The target is a DUF4283 domain-containing protein from the plant Acorus. Its binding site combines a helical patch with an exposed strand and the loops on either side.

Target sequence: MEQERLSSIPVWVRLPNLPLHLWEEDCLSRIGSTIGVPLYADSATLQCRRAAYARICVEVQASKALPDSFLVDIAPGRRETFKVDYD

The starting design, a 63-residue minibinder: MLKFFLVEVVKKDDNGDDVVIKPLPIIYNPDSEFSLKDLLREVFKELKNEFGDDIEFVLYEIN

This is the structural model for those sequences.
């Protein structure tokens, strides 16, 4: 009777004003991993053609609470919060 | 090298089940003058101010 009922779907995620040093594929993958399973970034993100936001596709579980922000401690004494938007 | 964490704020619902009410990713710089422990202490204090003292925290490191 026990059956896996978790469904997952791909969701596009926008990261407005993401600091540019976090646009590296490894960093984007790890940010995506805090949300779900990272799949890929769009071409404008990989080519840095659009500065306003990075955009990545993440596979998420339908029942899971999703972050709407994340915290970055980049430099001594500097802590900033950034939005996460879902399409 | 940056370290990536997920903090989950957890609260009991009316059935006694744990519910994640806020997932919060954290990107930590180990070269910071503040230790991870000190950063998390401040973050947990702010989250308790926002959600009340009857919450719990679960921490995951993201590789």
């Amino acid at each position: 009777m026990e059956q896996e009922r978790l469904s997952s779907i791909p969701v596009w995620v926008r990261l407005p004003n993401l600091p540019l040093h976090l646009w590296e594929e490894d960093c984007l993958s790890r940010i995506g991993s805090t949300i779900g399973v990272p799949l890929y970034a769009d071409s404008a993100t990989l080519q840095c053609r659009r500065a306003a936001y990075a955009r990545i596709c993440v596979e998420v579980q339908a029942s899971k609470a999703l972050p709407d922000s994340f915290l970055v401690d980049i430099a001594p004494g500097r802590r900033e919060t950034f939005k996460v938007d879902y399409d | 090298m940056l370290k990536f964490f997920l903090v989950e704020v957890v609260k009991k619902d009316d059935n006694g089940d744990d519910v994640v009410i806020k997932p919060l990713p954290i990107i930590y710089n180990p070269d910071s003058e503040f230790s991870l422990k000190d950063l998390l202490r401040e973050v947990f204090k702010e989250l308790k101010n926002e959600f009340g003292d009857d919450i719990e925290f679960v921490l995951y490191e993201i590789n």

All structures and binding effects here come from computation, not experiment.

The binder's second strand pairs with the target's strand, with binder P25 and I27 making backbone hydrogen bonds to target L71 and D73. Binder F4 rests on the helical patch, while binder E33 and F34 meet the target loop at P76 and G77. Each trial makes substitutions in the template, the best design so far.

## Trial 1: strand and loop

Problem: Is the L24F, F34I variant predicted to be a stronger binder than the template, or a weaker one?

Solution: A stronger one, and it becomes the template. On the second strand, L24 reaches only target F70, whereas the broader phenylalanine ring covers S69, F70 and L71. In the binder's loop, I34 gives up target G77 and only grazes D73 and R79. Binder Y28 and L39 gain contacts with target D73 and L71 respectively, while binder E46 loses its salt bridge to target R79. The ring's wider coverage may explain the gain, though the substitutions are not tested separately.

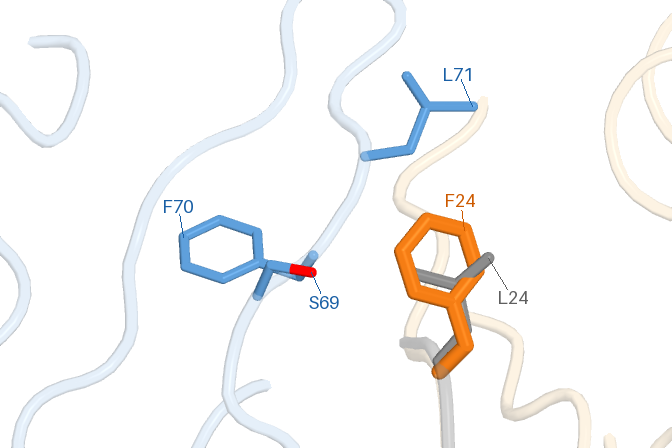
L24F beside target S69, F70 and L71, with the old side chain gray, the new one orange and target residues blue. Throughout, dashed lines are the polar contacts of just the one model drawn; some don't hold up in repeat predictions, and the text doesn't count them.

## Trial 2: the pairing strand

Problem: Do P25T, I27L and Y28R undermine the template's predicted binding?

Solution: Yes, severely. In the template, P25 sits against target T34, P67 and F70, I27 fits among hydrophobic side chains, and Y28 leans on target D73. The variant cannot be placed reliably on the target, so there are no new contacts to inspect. Disturbing the central strand pairing is a plausible cause.

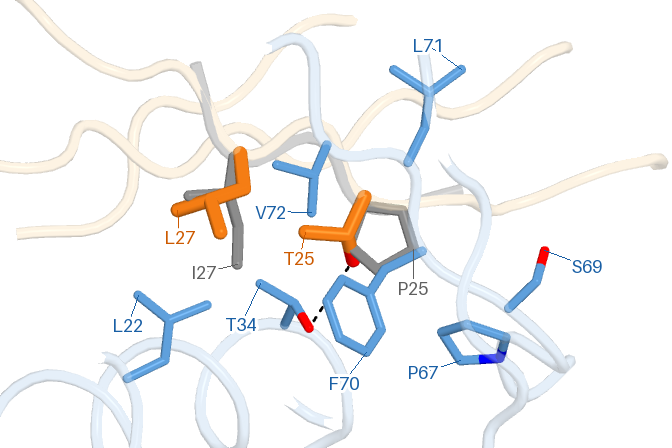
I27L and P25T among target L22, T34, P67, F70, L71 and V72.

## Trial 3: positions 4 and 33

Problem: Is the binder expected to bind better with F4W and E33A?

Solution: No, far worse. F4, on the first strand, normally nestles against target C27, R30 and I31, and E33 touches target P76. Tryptophan may be too bulky for the helical patch, and alanine offers little reach, but no dependable model of the complex emerges to check either idea.

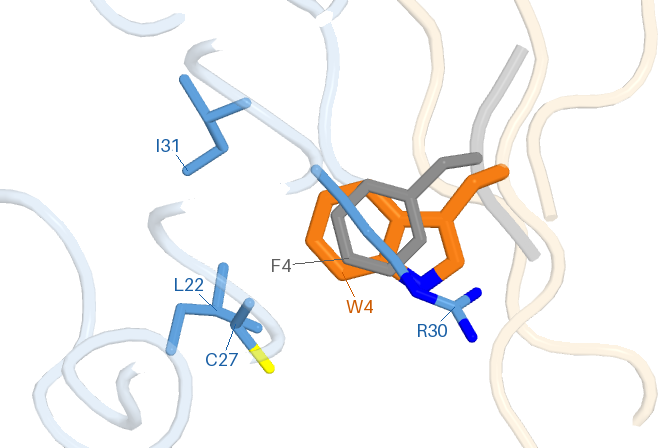
F4W beside target L22, C27, R30 and I31.

## Trial 4: the first strand

Problem: Compared with the template, does the F4Y, L6P version have improved predicted binding?

Solution: No, it declines sharply, and the binder's placement is again uncertain. Tyrosine adds a polar hydroxyl to the ring facing the target's helix. L6 only brushes target T34, but proline lacks a backbone NH and may disrupt the binder's own sheet. Either could be responsible.

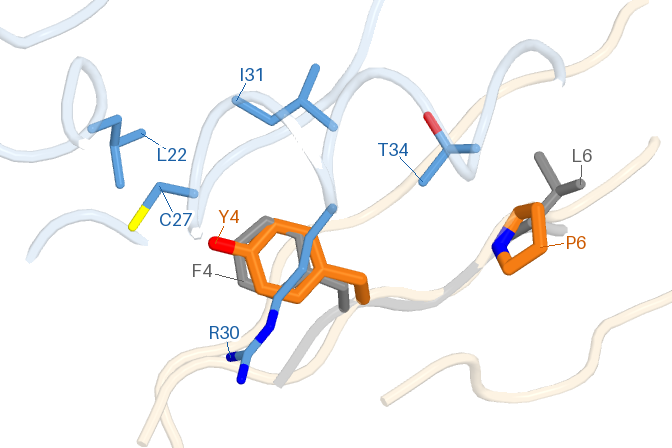
F4Y and L6P with target L22, C27, R30, I31 and T34.

## Trial 5: two loop positions

Problem: Which better describes the L2Y, E33D variant as modelled: stronger than the template, or weaker?

Solution: Stronger, and both substitutions carry forward. L2 merely skims the helical patch, while tyrosine lies against target H21 and L22 and hydrogen-bonds to H21. The shorter acid, D33, keeps the contact with target P76 and adds a hydrogen bond to the G77 backbone and a salt bridge with R79. Together these gains seem to outweigh its closeness to the negatively charged target D73, as well as the loss of binder Y28's contact with D73 and binder E42's salt bridge to R79.

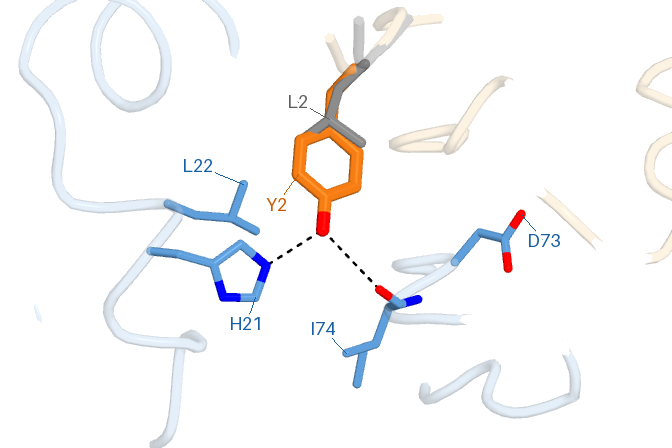
L2Y near target H21, L22, D73 and I74.

## Trial 6: positions 2 and 27

Problem: Do Y2W and I27L undermine what the template is predicted to do well?

Solution: Yes, they do. Tryptophan keeps target H21 and L22 and reaches V72, but its hydrogen bond goes to the D73 backbone instead of H21. L27 preserves the strand pairing while trading target F70 for L22, and binder S32 gains a hydrogen bond to target R79. These contacts do not clearly explain the decline.

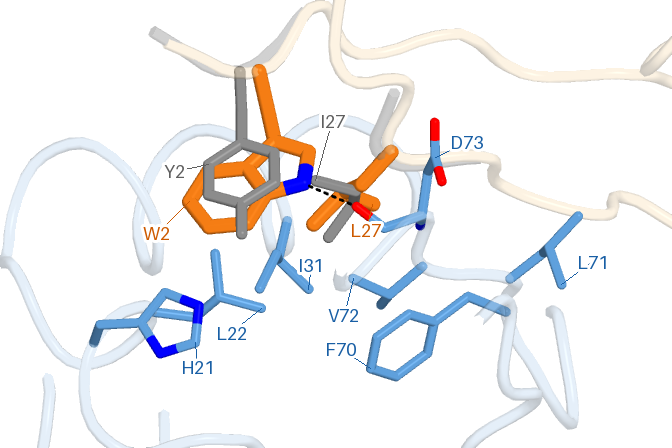
I27L and Y2W among target H21, L22, I31, F70, V72 and D73.

## Trial 7: across the sheet

Problem: Is binding predicted to be better with D18P, I26V and L59D?

Solution: Yes, better, and all three join the template. Positions 18 and 59, on the binder's second and third strands, make no lasting target contact before or after. The smaller V26 loosens its hold on target L71, while binder Y2 gains a backbone hydrogen bond to target R30. The contacts explain little here, and the benefit may come through the binder's own fold.

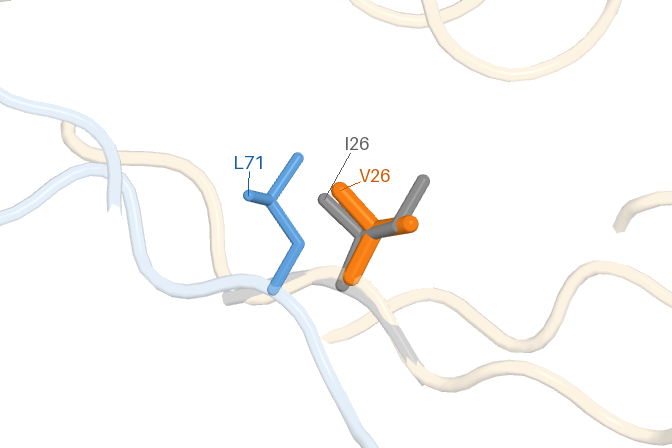
I26V next to target L71.

## Trial 8: positions 24 and 33

Problem: Has computed binding improved in the F24L, D33E version?

Solution: No, it falls steeply. Both substitutions restore starting residues. L24 retains target F70 but lets go of S69 and L71, and E33 retains target P76 but loses the bonds to G77 and R79. Binder Y2, I34 and L39 also shed contacts. Since glutamate and aspartate share a charge, the lost loop bonds suggest that length matters.

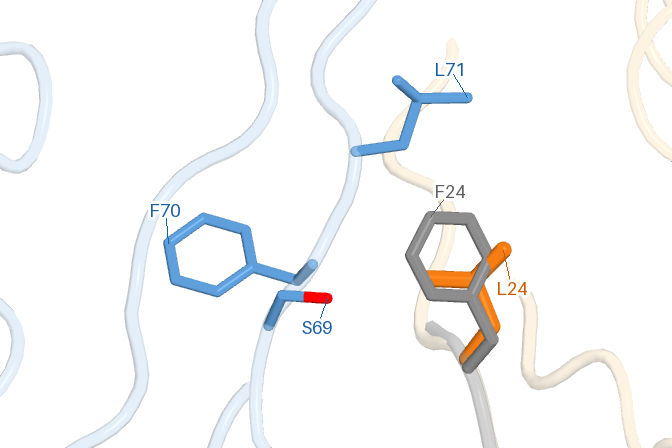
F24L against target S69, F70 and L71.

## Trial 9: hydroxyl groups

Problem: Is the Y2F, I27S variant a stronger or a weaker binder in the predictions?

Solution: A much weaker one. F2 still meets target H21 and L22, but the hydrogen bonds to H21 and R30 disappear. S27 keeps the strand pairing and adds a hydrogen bond to the target D73 backbone, yet abandons I31, F70 and V72. Binder F24 also slips off target S69 and F70. Backbone pairing appears insufficient without hydrophobic side chains around it.

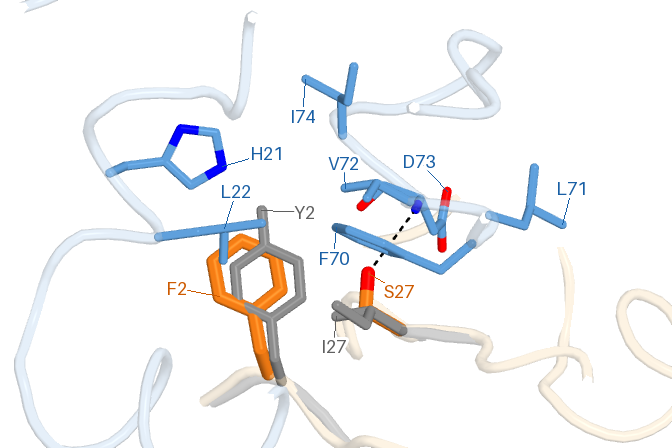
I27S and Y2F near target H21, L22, F70, V72 and D73.

## Trial 10: neighbors on the strand

Problem: Are K22L and P23V expected to undermine the template's binding?

Solution: Yes, they weaken it. K22 forms a salt bridge with target D68, which uncharged leucine replaces with a faint touch on A65. V23 meets the same target residues as proline: A65, L66 and P67. The lost charge pair is the visible suspect, though proline's rigidity may also count.

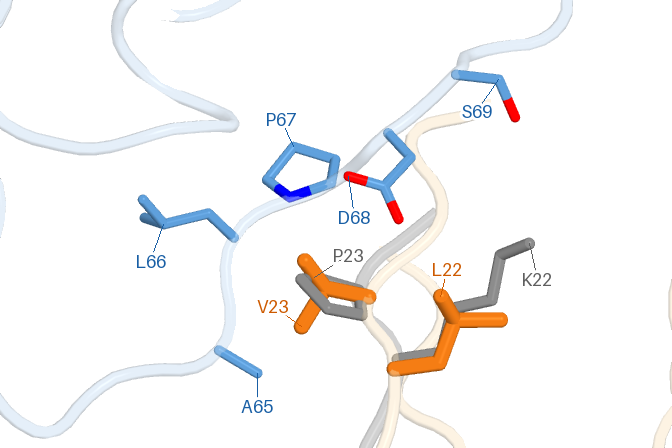
P23V and K22L along target A65, L66, P67, D68 and S69.

## Trial 11: changing charges

Problem: Does the modelled binder do better with N29D and E42R?

Solution: No, far worse. Loop residue N29 rests against target D73, while aspartate hardly reaches it. On the binder's helix, E42 lightly touches target R79, and arginine makes no stable contact. Each substitution gives the binder the same charge as the nearby target residue, so repulsion is a reasonable inference.

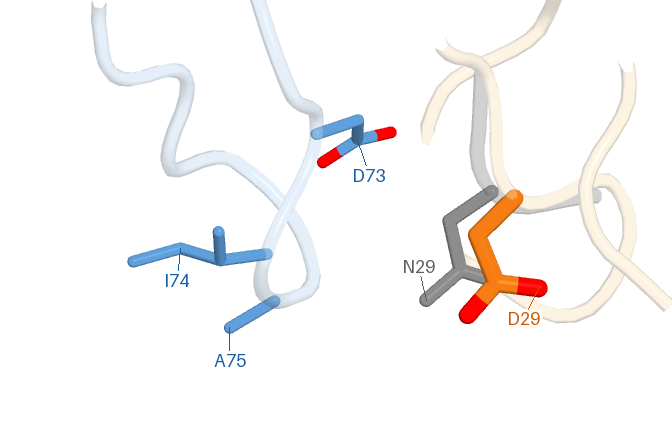
N29D beside target D73, I74 and A75.

## Trial 12: positions 4 and 31

Problem: Relative to the template, does predicted binding improve with F4L and D31K?

Solution: No, it declines. Leucine keeps target R30 and picks up T34, but loses C27 and I31. Binder loop position 31 only grazes target P76 with either charge. Leucine probably fills the helical patch less well than a flat ring, although the charge reversal could contribute.

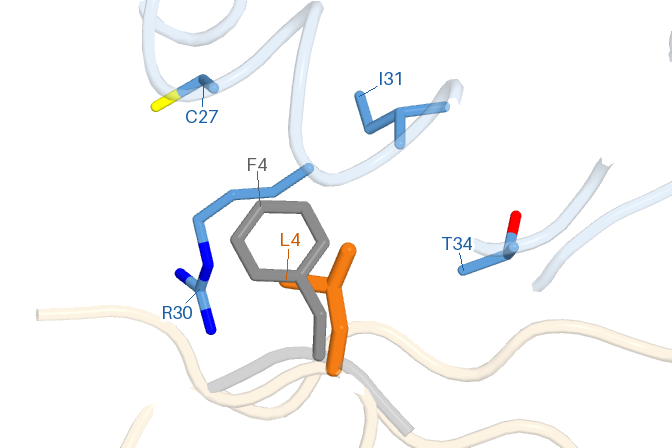
F4L facing target C27, R30, I31 and T34.

## Trial 13: positions 22, 24 and 33

Problem: Should we expect a stronger or a weaker binder from K22H, F24L and D33M?

Solution: A weaker one is predicted. H22 loses the salt bridge to target D68, L24 reaches only target F70, and M33 touches target P76 without bonding to G77 or R79. Binder E42 and E46 regain salt bridges with target R79, which apparently do not make up the difference.

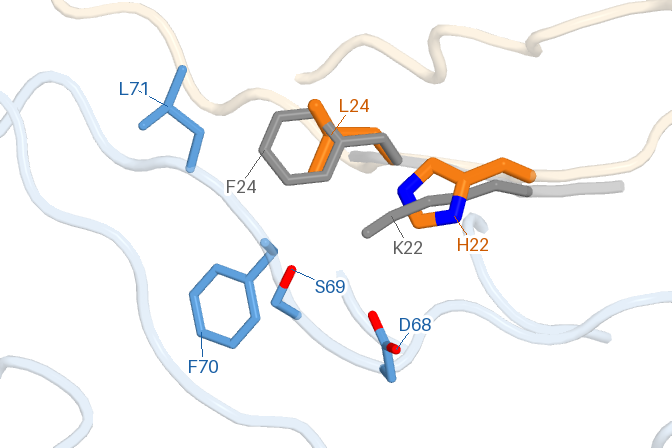
F24L and K22H alongside target D68, S69, F70 and L71.

## Trial 14: strand and helix

Problem: Do L6E and V43I undermine the template's computed grip on the target?

Solution: Yes, badly. Binder position 6 remains in glancing contact with target T34. On the binder's helix, the larger I43 settles against target L71 as binder L39 loses that contact. So small an exchange hardly explains the drop. Glutamate may be putting a charge where the binder's fold needs a hydrophobic residue.

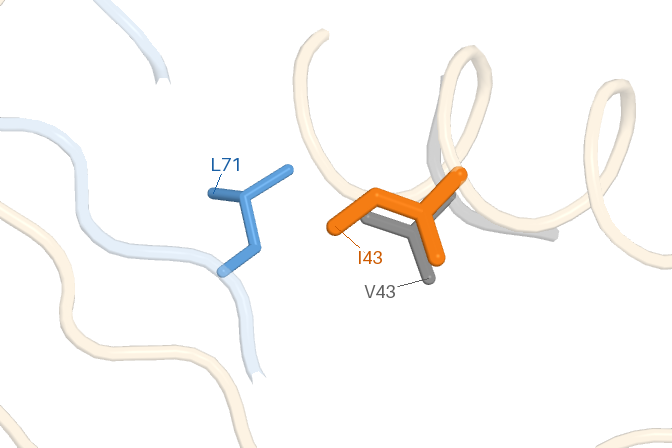
V43I near target L71.

## Trial 15: strand, loop and helix

Problem: Is the binder predicted to bind better with V26R, S32N and L39M?

Solution: No, much worse. In the template, V26 brushes target L71, L39 presses against it, and S32 hydrogen-bonds to target D73. All three replacements are longer and might crowd the target's strand, but the variant yields no trustworthy binding arrangement, so the cause stays open.

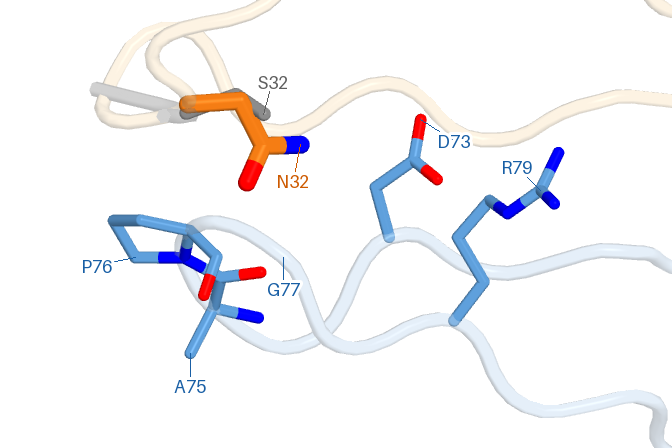
S32N with target D73, A75, P76, G77 and R79.

## Trial 16: positions 21, 24 and 33

Problem: Does the I21L, F24M, D33N version improve on the template's predicted binding?

Solution: No, it declines. Binder position 21 skims target A65 either way. Flexible M24 only grazes target S69 and F70 and loses L71. N33 is about the size of aspartate but neutral, and keeps target P76 without the bonds to G77 and R79. Both the ring and the charge may be missed.

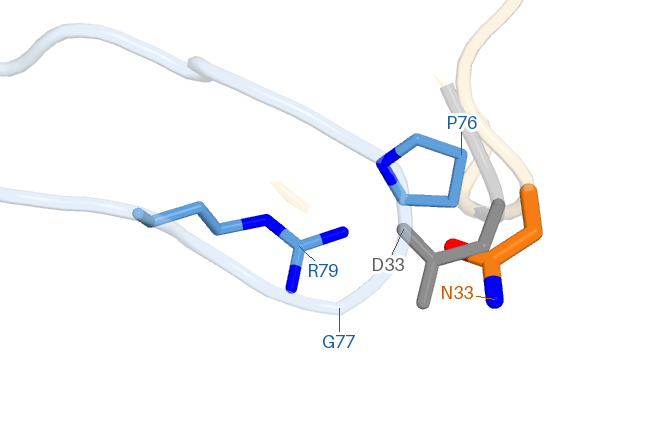
D33N beside target P76, G77 and R79.

## The resulting design

The best design is the template from trial 7, which is predicted to bind far better than the start, through a confidently modelled interface. It carries L2Y, D18P, L24F, I26V, E33D, F34I and L59D.

Final sequence: MYKFFLVEVVKKDDNGDPVVIKPFPVIYNPDSDISLKDLLREVFKELKNEFGDDIEFVDYEIN

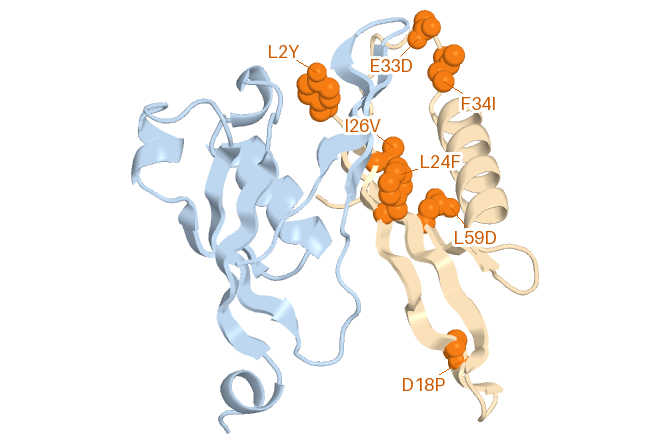
The final complex, with the target pale blue, the binder pale orange and side chains that differ from the start as orange spheres.

## What this target wants

The predictions favor a binder strand that pairs with target L71 and D73 and surrounds that pairing with closely fitting hydrophobic side chains. Binder P23 and P25 flank an aromatic F24, and I27 fits against target I31, F70 and V72. At the helical patch, they favor phenylalanine at binder position 4 and a hydrogen-bonding tyrosine at position 2. Binder L39 and I62 add contact with target L71 and with target S33 and T34, respectively.

Around this center, the preferred binder residues are polar: K22 opposite target D68, neutral N29 and S32 beside target D73, and a short, acidic D33 for target G77 and R79.

Because substitutions come in groups, each individual preference is an inference. With that caution, the predictions argue against replacing F4, F24 or I27, putting proline or a charge at binder position 6, or adding like charges at binder positions 29 and 42. Even conservative swaps deserve care, since side-chain shape and length appear to matter here alongside chemical class.